The target was a DUF4352 domain-containing protein from an uncultured Acetatifactor sp.

Target sequence: MKIPRSYEEPQEETKDKYHVGDTWENKTLRMTYTSCYEFTEYNQYNAPADGNKIICAEFEFENIGSSDTTVMYTDFHGYADGYEVNQSYAPDGTGMDFSVKMSAGRKGTGKVAFEVPEGAQEIEIEFSPNFWTSENVIFVYE

Starting nanobody, numbered sequentially along the chain: QVQLVESGGGLVQAEGSLRLSCLVSGDDSGIQEMGWYRQAPGKQREFVARIIKSGSTAYADSVRGRFTISKDNSKKTLYLQMGSLQPEDTAVYYCRLDSFSTYWGQGTQVTVSS

Predicted complex (target, then binder):
Amino acid sequence: MKIPRSYEEPQEETKDKYHVGDTWENKTLRMTYTSCYEFTEYNQYNAPADGNKIICAEFEFENIGSSDTTVMYTDFHGYADGYEVNQSYAPDGTGMDFSVKMSAGRKGTGKVAFEVPEGAQEIEIEFSPNFWTSENVIFVYE
Amino acid sequence: QVQLVESGGGLVQAEGSLRLSCLVSGDDSGIQEMGWYRQAPGKQREFVARIIKSGSTAYADSVRGRFTISKDNSKKTLYLQMGSLQPEDTAVYYCRLDSFSTYWGQGTQVTVSS
């Protein structure tokens, strides 16, 4: 169930989920979920398997800490209806091998792509913000 | 700058257990992966286990089922729980941290006697 952005009902503790336009931050990193969409401009080398589609999510990052930080594609994991899915190599080179290095105060952007079943109803993108945490950030594809 | 300090090595009898620790200090932002490697005398340093930011783990075939890698987030410490130890596990064990650069600890000696 999607929670509307203007909805004011208190959220349950197990549902810190982020939607397009939302910003998450910790002590060192600010991250804005800027867009998500189905990617259809692939070629014969990047086409999804029959019965699957490629979805993309885009983010802005800001280093709000005092030391260098990096966000990489390996920090993101996709799930479709609870099952982990593979990242897709998008035709423009995003999704795989991206690395956004930011010195203190700098910003960056990133895209991740996943190959998901066409019939998937609940697609989520999980971000791991740093090594010393048990809490991951959930971004909803919608 | 990052500093890695291993501990927990020592002499143990075959079938015994040890837990290695790797304390991380300094600027530890940007860590993507940590792991354990080992080097026996006269051999190349070899992979033992690793854990990535998401918590996903991987093991060398020779230790799978006997060793467990884990981390304590509050103590910023990486662990290697080693069970069912055999003489062939004798080596210097090194903690490895991957970020923009690769960092190694000083190593801790594990000796397994029969």

All structures and outcomes described here were computed, and none was measured in an experiment.

## Round 1: S29D+G30I

Neither S29 nor G30, in the binder's CDR1, had a steady contact with the target. Replacing both left predicted binding about the same. D29 grazed target S67 and I30 rested against target T69, while binder K53 lost its hydrogen bond to the backbone of target S128. The starting design remained the current lead.

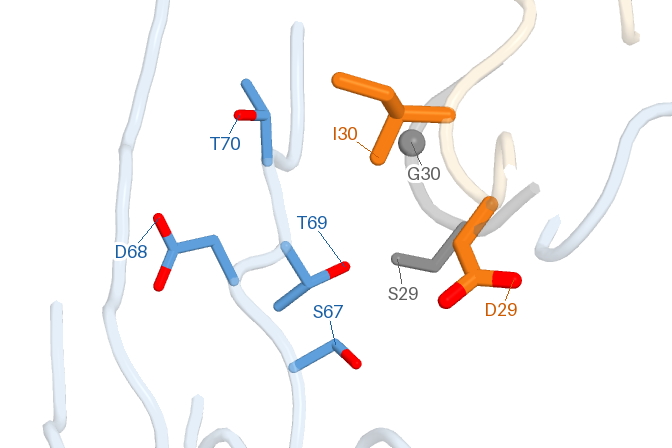
S29D+G30I beside target S67, D68, T69 and T70, with old side chains in gray, new ones in orange and target residues in blue. Here and below, any dashes link polar atoms that lie close in one sampled model; the text goes by what most predictions agree on, which may be fewer bonds.

## Round 2: F100N

F100, in the binder's CDR3, lay against target T70. The calculation was indifferent to its replacement by asparagine, and the current lead stood. N100 only brushed target M72, which suggested that the aromatic ring had contributed little.

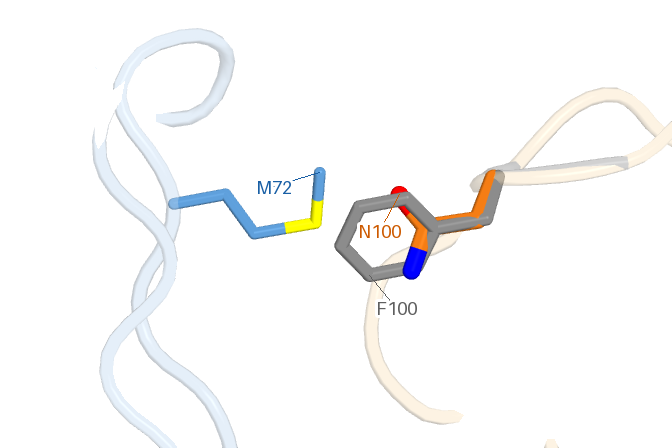
F100N near target M72, with the old binder overlaid on the new pose.

## Round 3: M34Q+S54Q

Binder M34, in CDR1, touched target F131 and W132, and binder S54, in CDR2, touched target H77. The pair of glutamines was predicted to diminish binding and was dropped. No reliable pose emerged. A polar amide may have suited the aromatic rings less well than methionine, but either replacement could have been responsible.

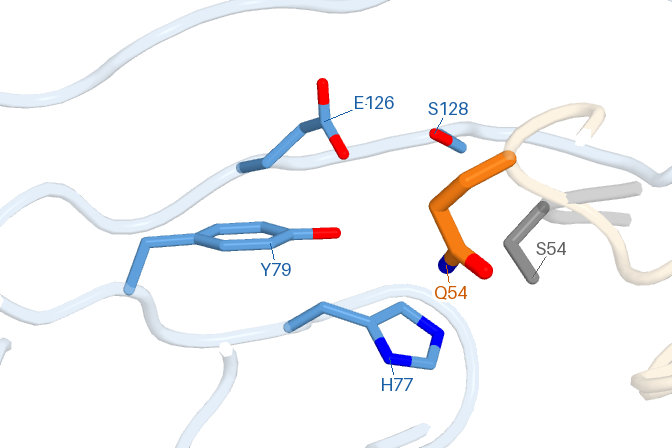
S54Q with target H77, Y79, E126 and S128.

## Round 4: S29R+G30K

Binder S29 and G30, both without lasting target contacts, were exchanged for positively charged residues. The result was computed to be neutral, leaving the current lead in place. R29 found no steady partner, while K30 met target T70 and hydrogen-bonded to its backbone. Together with round 1, this implied that these positions tolerated very different chemistries.

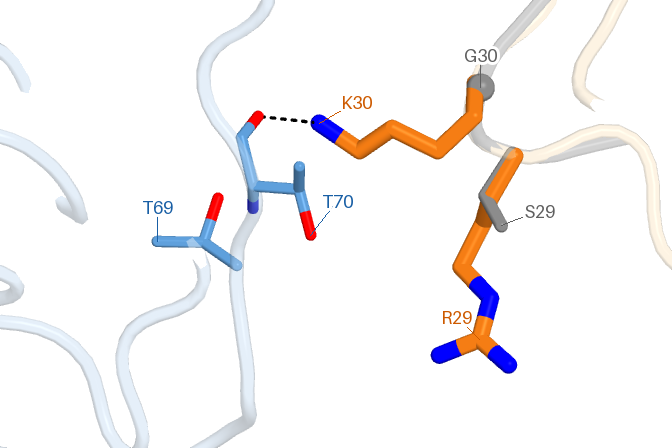
S29R+G30K near target T69 and T70, with the old binder overlaid on the new pose.

## Round 5: K53R+S54N

In the binder's CDR2, K53 formed a salt bridge with target D75, hydrogen-bonded to the backbone of target S128, and touched target N130 and F131. Its neighbor S54 lay against target H77. The double replacement was favored by the calculation and became the current lead.

R53 preserved the lysine's interactions and added a hydrogen bond to the backbone of target P129. N54 stayed against target H77, hydrogen-bonded to target E126 and made a backbone hydrogen bond with target N136. Framework residue K71 of the binder also gained a bond to the backbone of target T133. Arginine's guanidinium group can donate hydrogen bonds in several directions, and asparagine can both donate and accept them, so either could have helped on this polar surface.

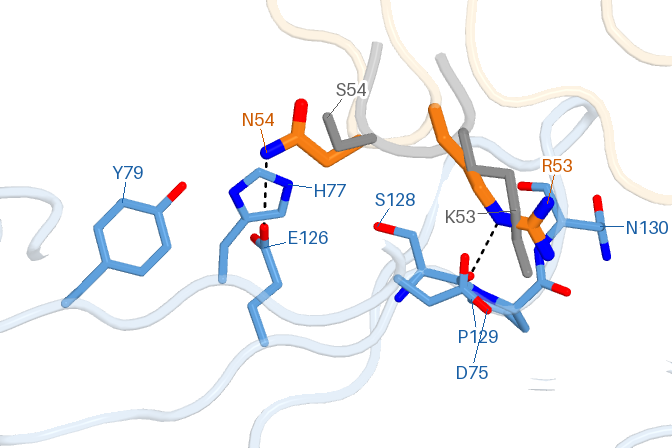
K53R+S54N among target D75, H77, Y79, E126, S128, P129 and N130.

## Round 6: N54R+F100Y

Binder N54 engaged target H77, E126 and N136, while binder F100 touched target T70. Enlarging both was computed to be highly unfavorable, and the current lead was kept. The complex could not be modelled with confidence. Arginine may have been too long for the space beside target H77, although the tyrosine's effect could not be separated.

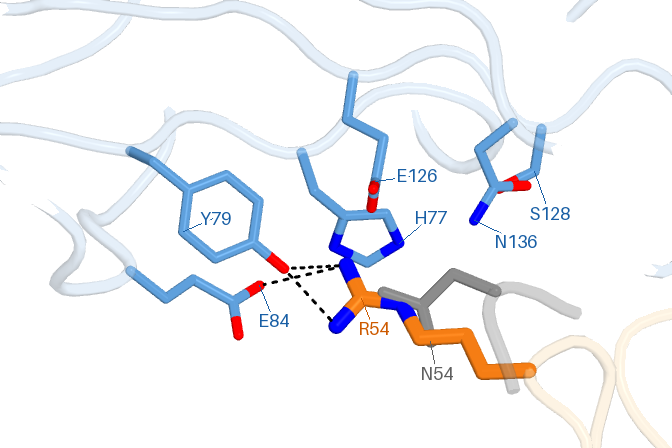
N54R with target H77, Y79, E84, E126, S128 and N136.

## Round 7: I52V+R53P

In CDR2, binder I52 made only glancing contact with target H77 and F131, whereas binder R53 held the salt bridge to target D75 and bonds to the target backbone. This pair was predicted to diminish binding greatly and was discarded. No dependable pose was found. Proline lacks arginine's charge and hydrogen-bond donors and constrains the backbone, making it the likelier cause, though valine was not tested alone.

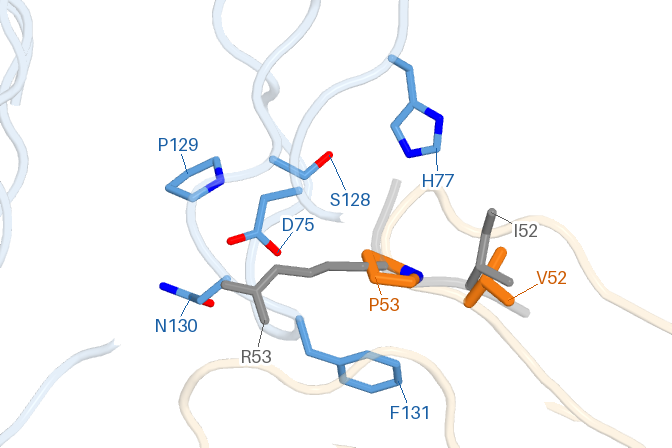
I52V+R53P near target D75, H77, S128, P129, N130 and F131.

## Round 8: Q32H

Q32, in the binder's CDR1, hydrogen-bonded to target D75. Histidine here was predicted to boost binding, and it joined R53 and N54 in the current lead.

H32 kept the bond to target D75, added one to the backbone of target T70, and settled against target T70, V71 and M72. Elsewhere, binder N54 exchanged its hydrogen bond with target E126 for one with target H77, binder F100 reached target K101, and binder K71 lost its bond to target T133. The imidazole ring probably helped by offering a flat packing surface while retaining glutamine's ability to hydrogen-bond.

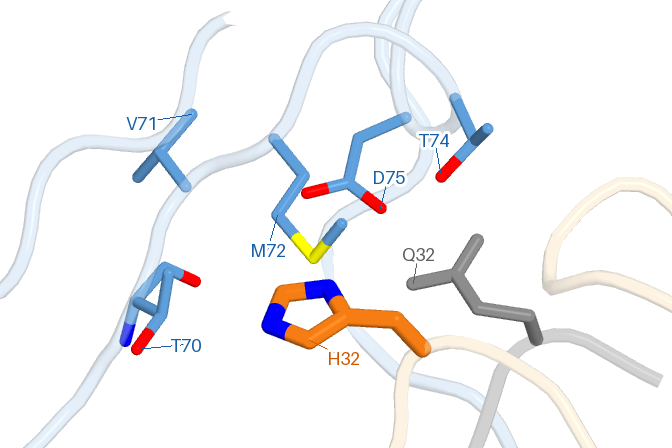
Q32H with target T70, V71, M72, T74 and D75.

## Round 9: H32G+R53I

Binder H32 and R53 both bonded to target D75 and to nearby target backbone. Their joint replacement was disfavored by the calculation and was not retained. G32 merely grazed target T74. I53 still touched target D75, S128, N130 and F131, but without the salt bridge or backbone bonds. Binder N54 traded its bond to target H77 for bonds to target Y79, E126 and N136, which apparently could not make up for the polar interactions lost around target D75.

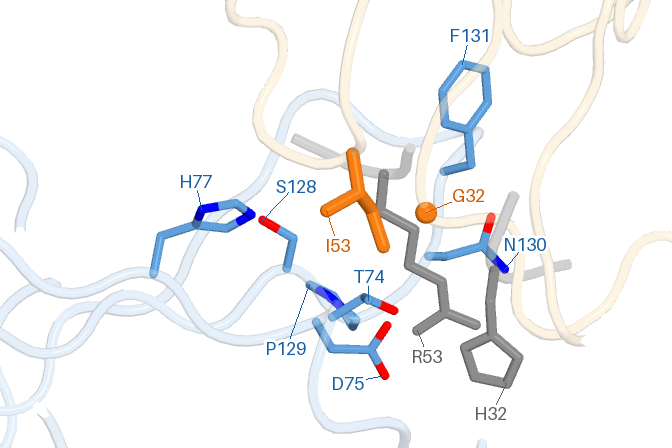
H32G+R53I near target T74, D75, H77, S128, P129, N130 and F131.

## Round 10: M34R+F100W

Binder M34 lay against target F131 and W132, and binder F100 now touched target D68 and K101. Predicted binding hardly moved with these replacements, so the current lead stayed. R34 retained only target F131, and W100 only target K101. Arginine's long aliphatic stem may have partly stood in for methionine, so position 34 did not seem to require a wholly nonpolar residue.

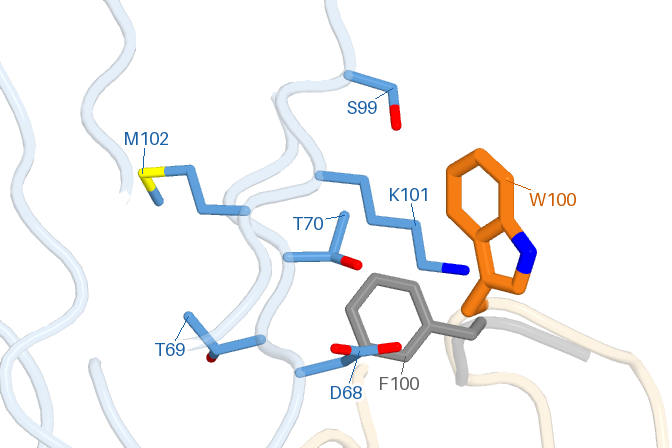
F100W near target D68, T69, T70, S99, K101 and M102.

## Round 11: R53H

Binder R53 linked target D75 to the target loop running from S128 to F131. Histidine in its place was strongly disfavored by the calculation, and arginine was kept.

H53 hydrogen-bonded to target H77 and touched target S128, but the salt bridge and backbone bonds were gone. Binder H32 also lost its bond to target D75, and binder I51 lost contact with target F131. This single replacement isolated the importance of position 53: histidine, shorter and mostly uncharged, probably could not span the site as lysine and arginine had.

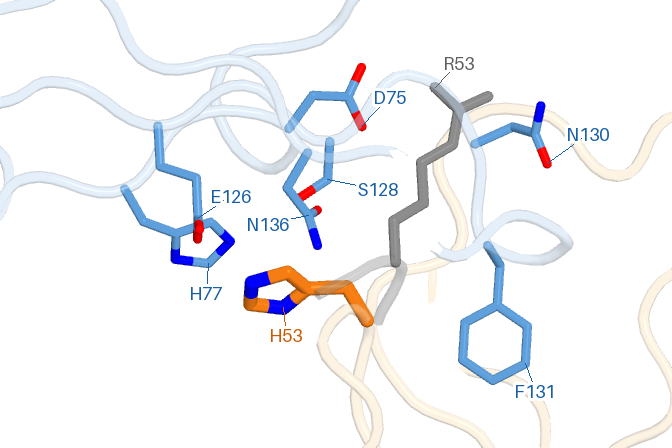
R53H with target D75, H77, E126, S128, N130, F131 and N136.

## Round 12: I52L+N54D

Binder I52 skimmed target T74, H77 and F131, and binder N54 hydrogen-bonded to target H77. The calculation found the combination very unfavorable, and the current lead was unchanged. L52 leaned on target T74, D54 kept the bond to target H77, and binder D27 gained one to target S67. However, binder H32 lost its bond to target D75, and binder R53 its bond to target P129. Aspartate may have been repelled by nearby target E126, or leucine's different branching may have disturbed the loop.

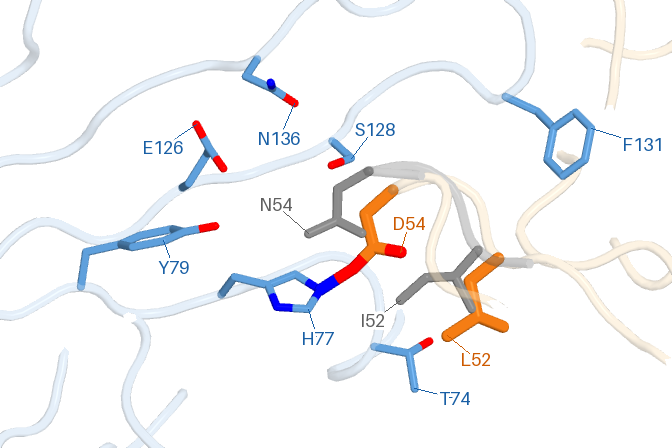
I52L+N54D near target T74, H77, Y79, E126, S128, F131 and N136.

## Round 13: I31W+I52L

I31, in the binder's CDR1, nestled against target F131 and W132, while binder I52 touched the target only lightly. The two replacements were predicted to diminish binding and were set aside. W31 contacted the same rings and L52 again met target T74, but binder D28 lost its hydrogen bond to target W132. Tryptophan may have crowded the aromatic patch, though I52L, shared with round 12, was also a plausible cause.

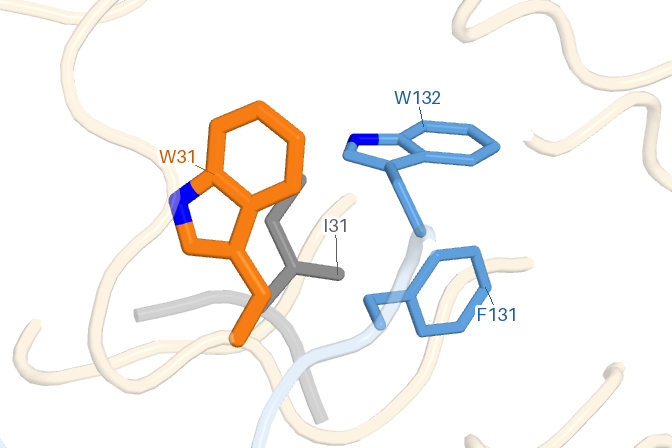
I31W beside target F131 and W132.

## Round 14: I31L+E33L

In CDR1, binder I31 contacted target F131 and W132, and binder E33 just reached target F131. Leucine at both positions was computed to be neither favorable nor unfavorable, and the current lead remained. Each leucine reproduced its predecessor's contacts. Position 31 seemed to accept another aliphatic shape, and a hydrophobic residue at 33 brought no closer contact.

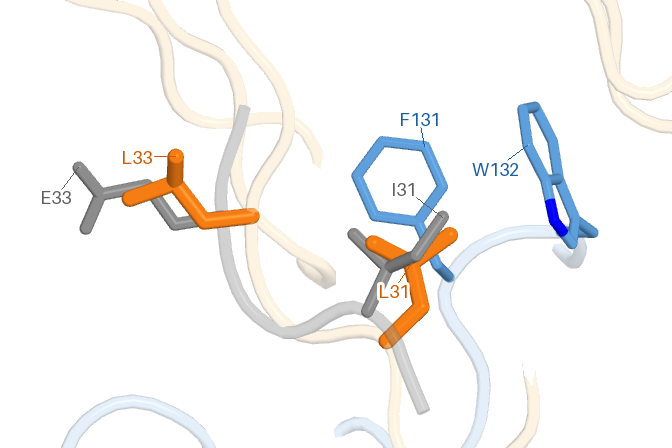
I31L+E33L beside target F131 and W132.

## Round 15: I31V+F100N

Binder I31 lay against target F131 and W132, and binder F100 against target D68 and K101. This pair was computed to be favorable and was carried into the current lead.

V31 touched only target F131, and N100 hydrogen-bonded to target T70. Binder D28 now rested on target W132, with a backbone hydrogen bond replacing its earlier one. The smaller valine may have let CDR1 settle differently, while asparagine suited the polar threonine. F100N had been neutral in round 2, but in a different binder sequence, so neither replacement could be credited alone.

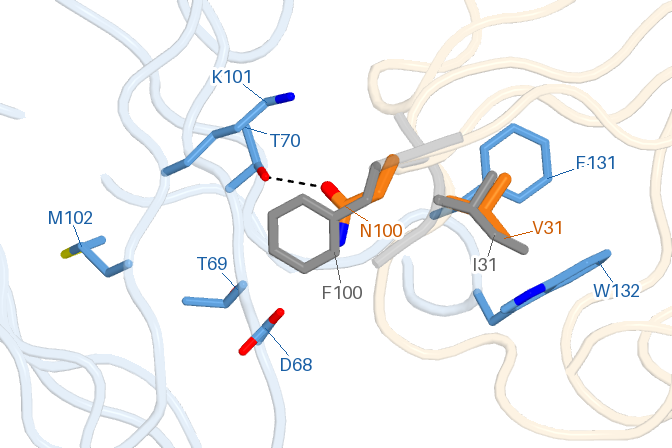
I31V+F100N with target D68, T69, T70, K101, M102, F131 and W132.

## Round 16: E33M+I51R

Binder E33 grazed target F131, and binder I51, in CDR2, pressed against the same ring. The calculation heavily disfavored these replacements, and they were not adopted. M33 and R51 kept similar contacts and binder K71 gained contact with target W132, but binder R53 lost its bond to the backbone of target S128. The contacts alone did not explain so large a decline. An added positive charge near binder R53 may have contributed.

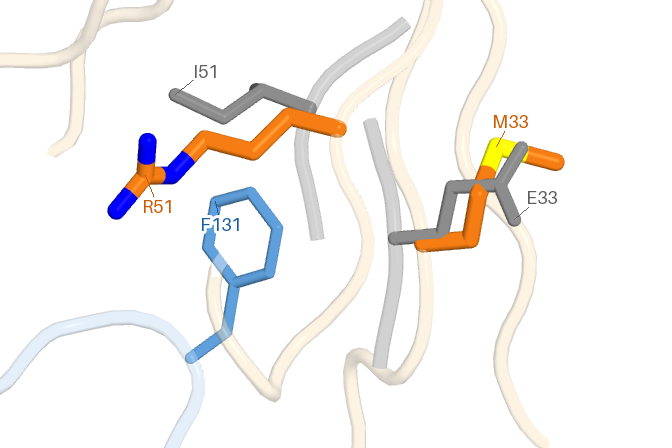
E33M+I51R beside target F131.

## What the predictions favored

The best design came from round 15 and carried I31V+Q32H+K53R+S54N+F100N. It was predicted to bind far better than the starting nanobody, with moderate confidence in the modelled interface.

Final sequence: QVQLVESGGGLVQAEGSLRLSCLVSGDDSGVHEMGWYRQAPGKQREFVARIIRNGSTAYADSVRGRFTISKDNSKKTLYLQMGSLQPEDTAVYYCRLDSNSTYWGQGTQVTVSS

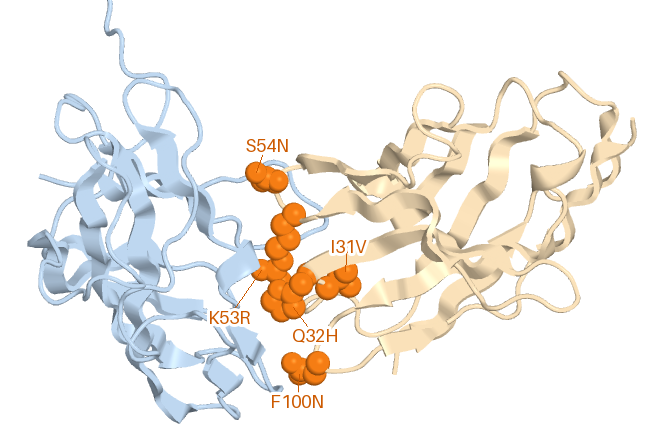
The final complex, with the target in pale blue, the binder in pale orange and side chains that differ from the start as orange spheres.

The predictions favored a binder that paired polar interactions around target D75 with a close fit around target F131 and W132. Binder position 53 called for a long, positively charged side chain, with arginine reaching both target D75 and the backbone of target S128 and P129. Histidine at binder position 32 shared target D75 while lying against target M72. Small neutral amides at binder positions 54 and 100 hydrogen-bonded to target H77 and T70, although position 100 also tolerated aromatic rings.

Around the target's aromatic pair, the favored arrangement placed binder V31, M34, I51 and K71 against F131, and binder V24, D28, M34, N73 and K76 against W132, so the framework shared the interface with the loops. A modest aliphatic side chain suited position 31, while varied residues at 29 and 30 made little difference.

The clearest thing to avoid was giving up the long cation at binder position 53. Glutamine, arginine or aspartate at 54, valine or leucine at 52, tryptophan at 31, glycine at 32, methionine at 33, glutamine at 34, arginine at 51 and tyrosine at 100 appeared only in disfavored pairs, so the predictions advised caution with them without establishing their individual effects.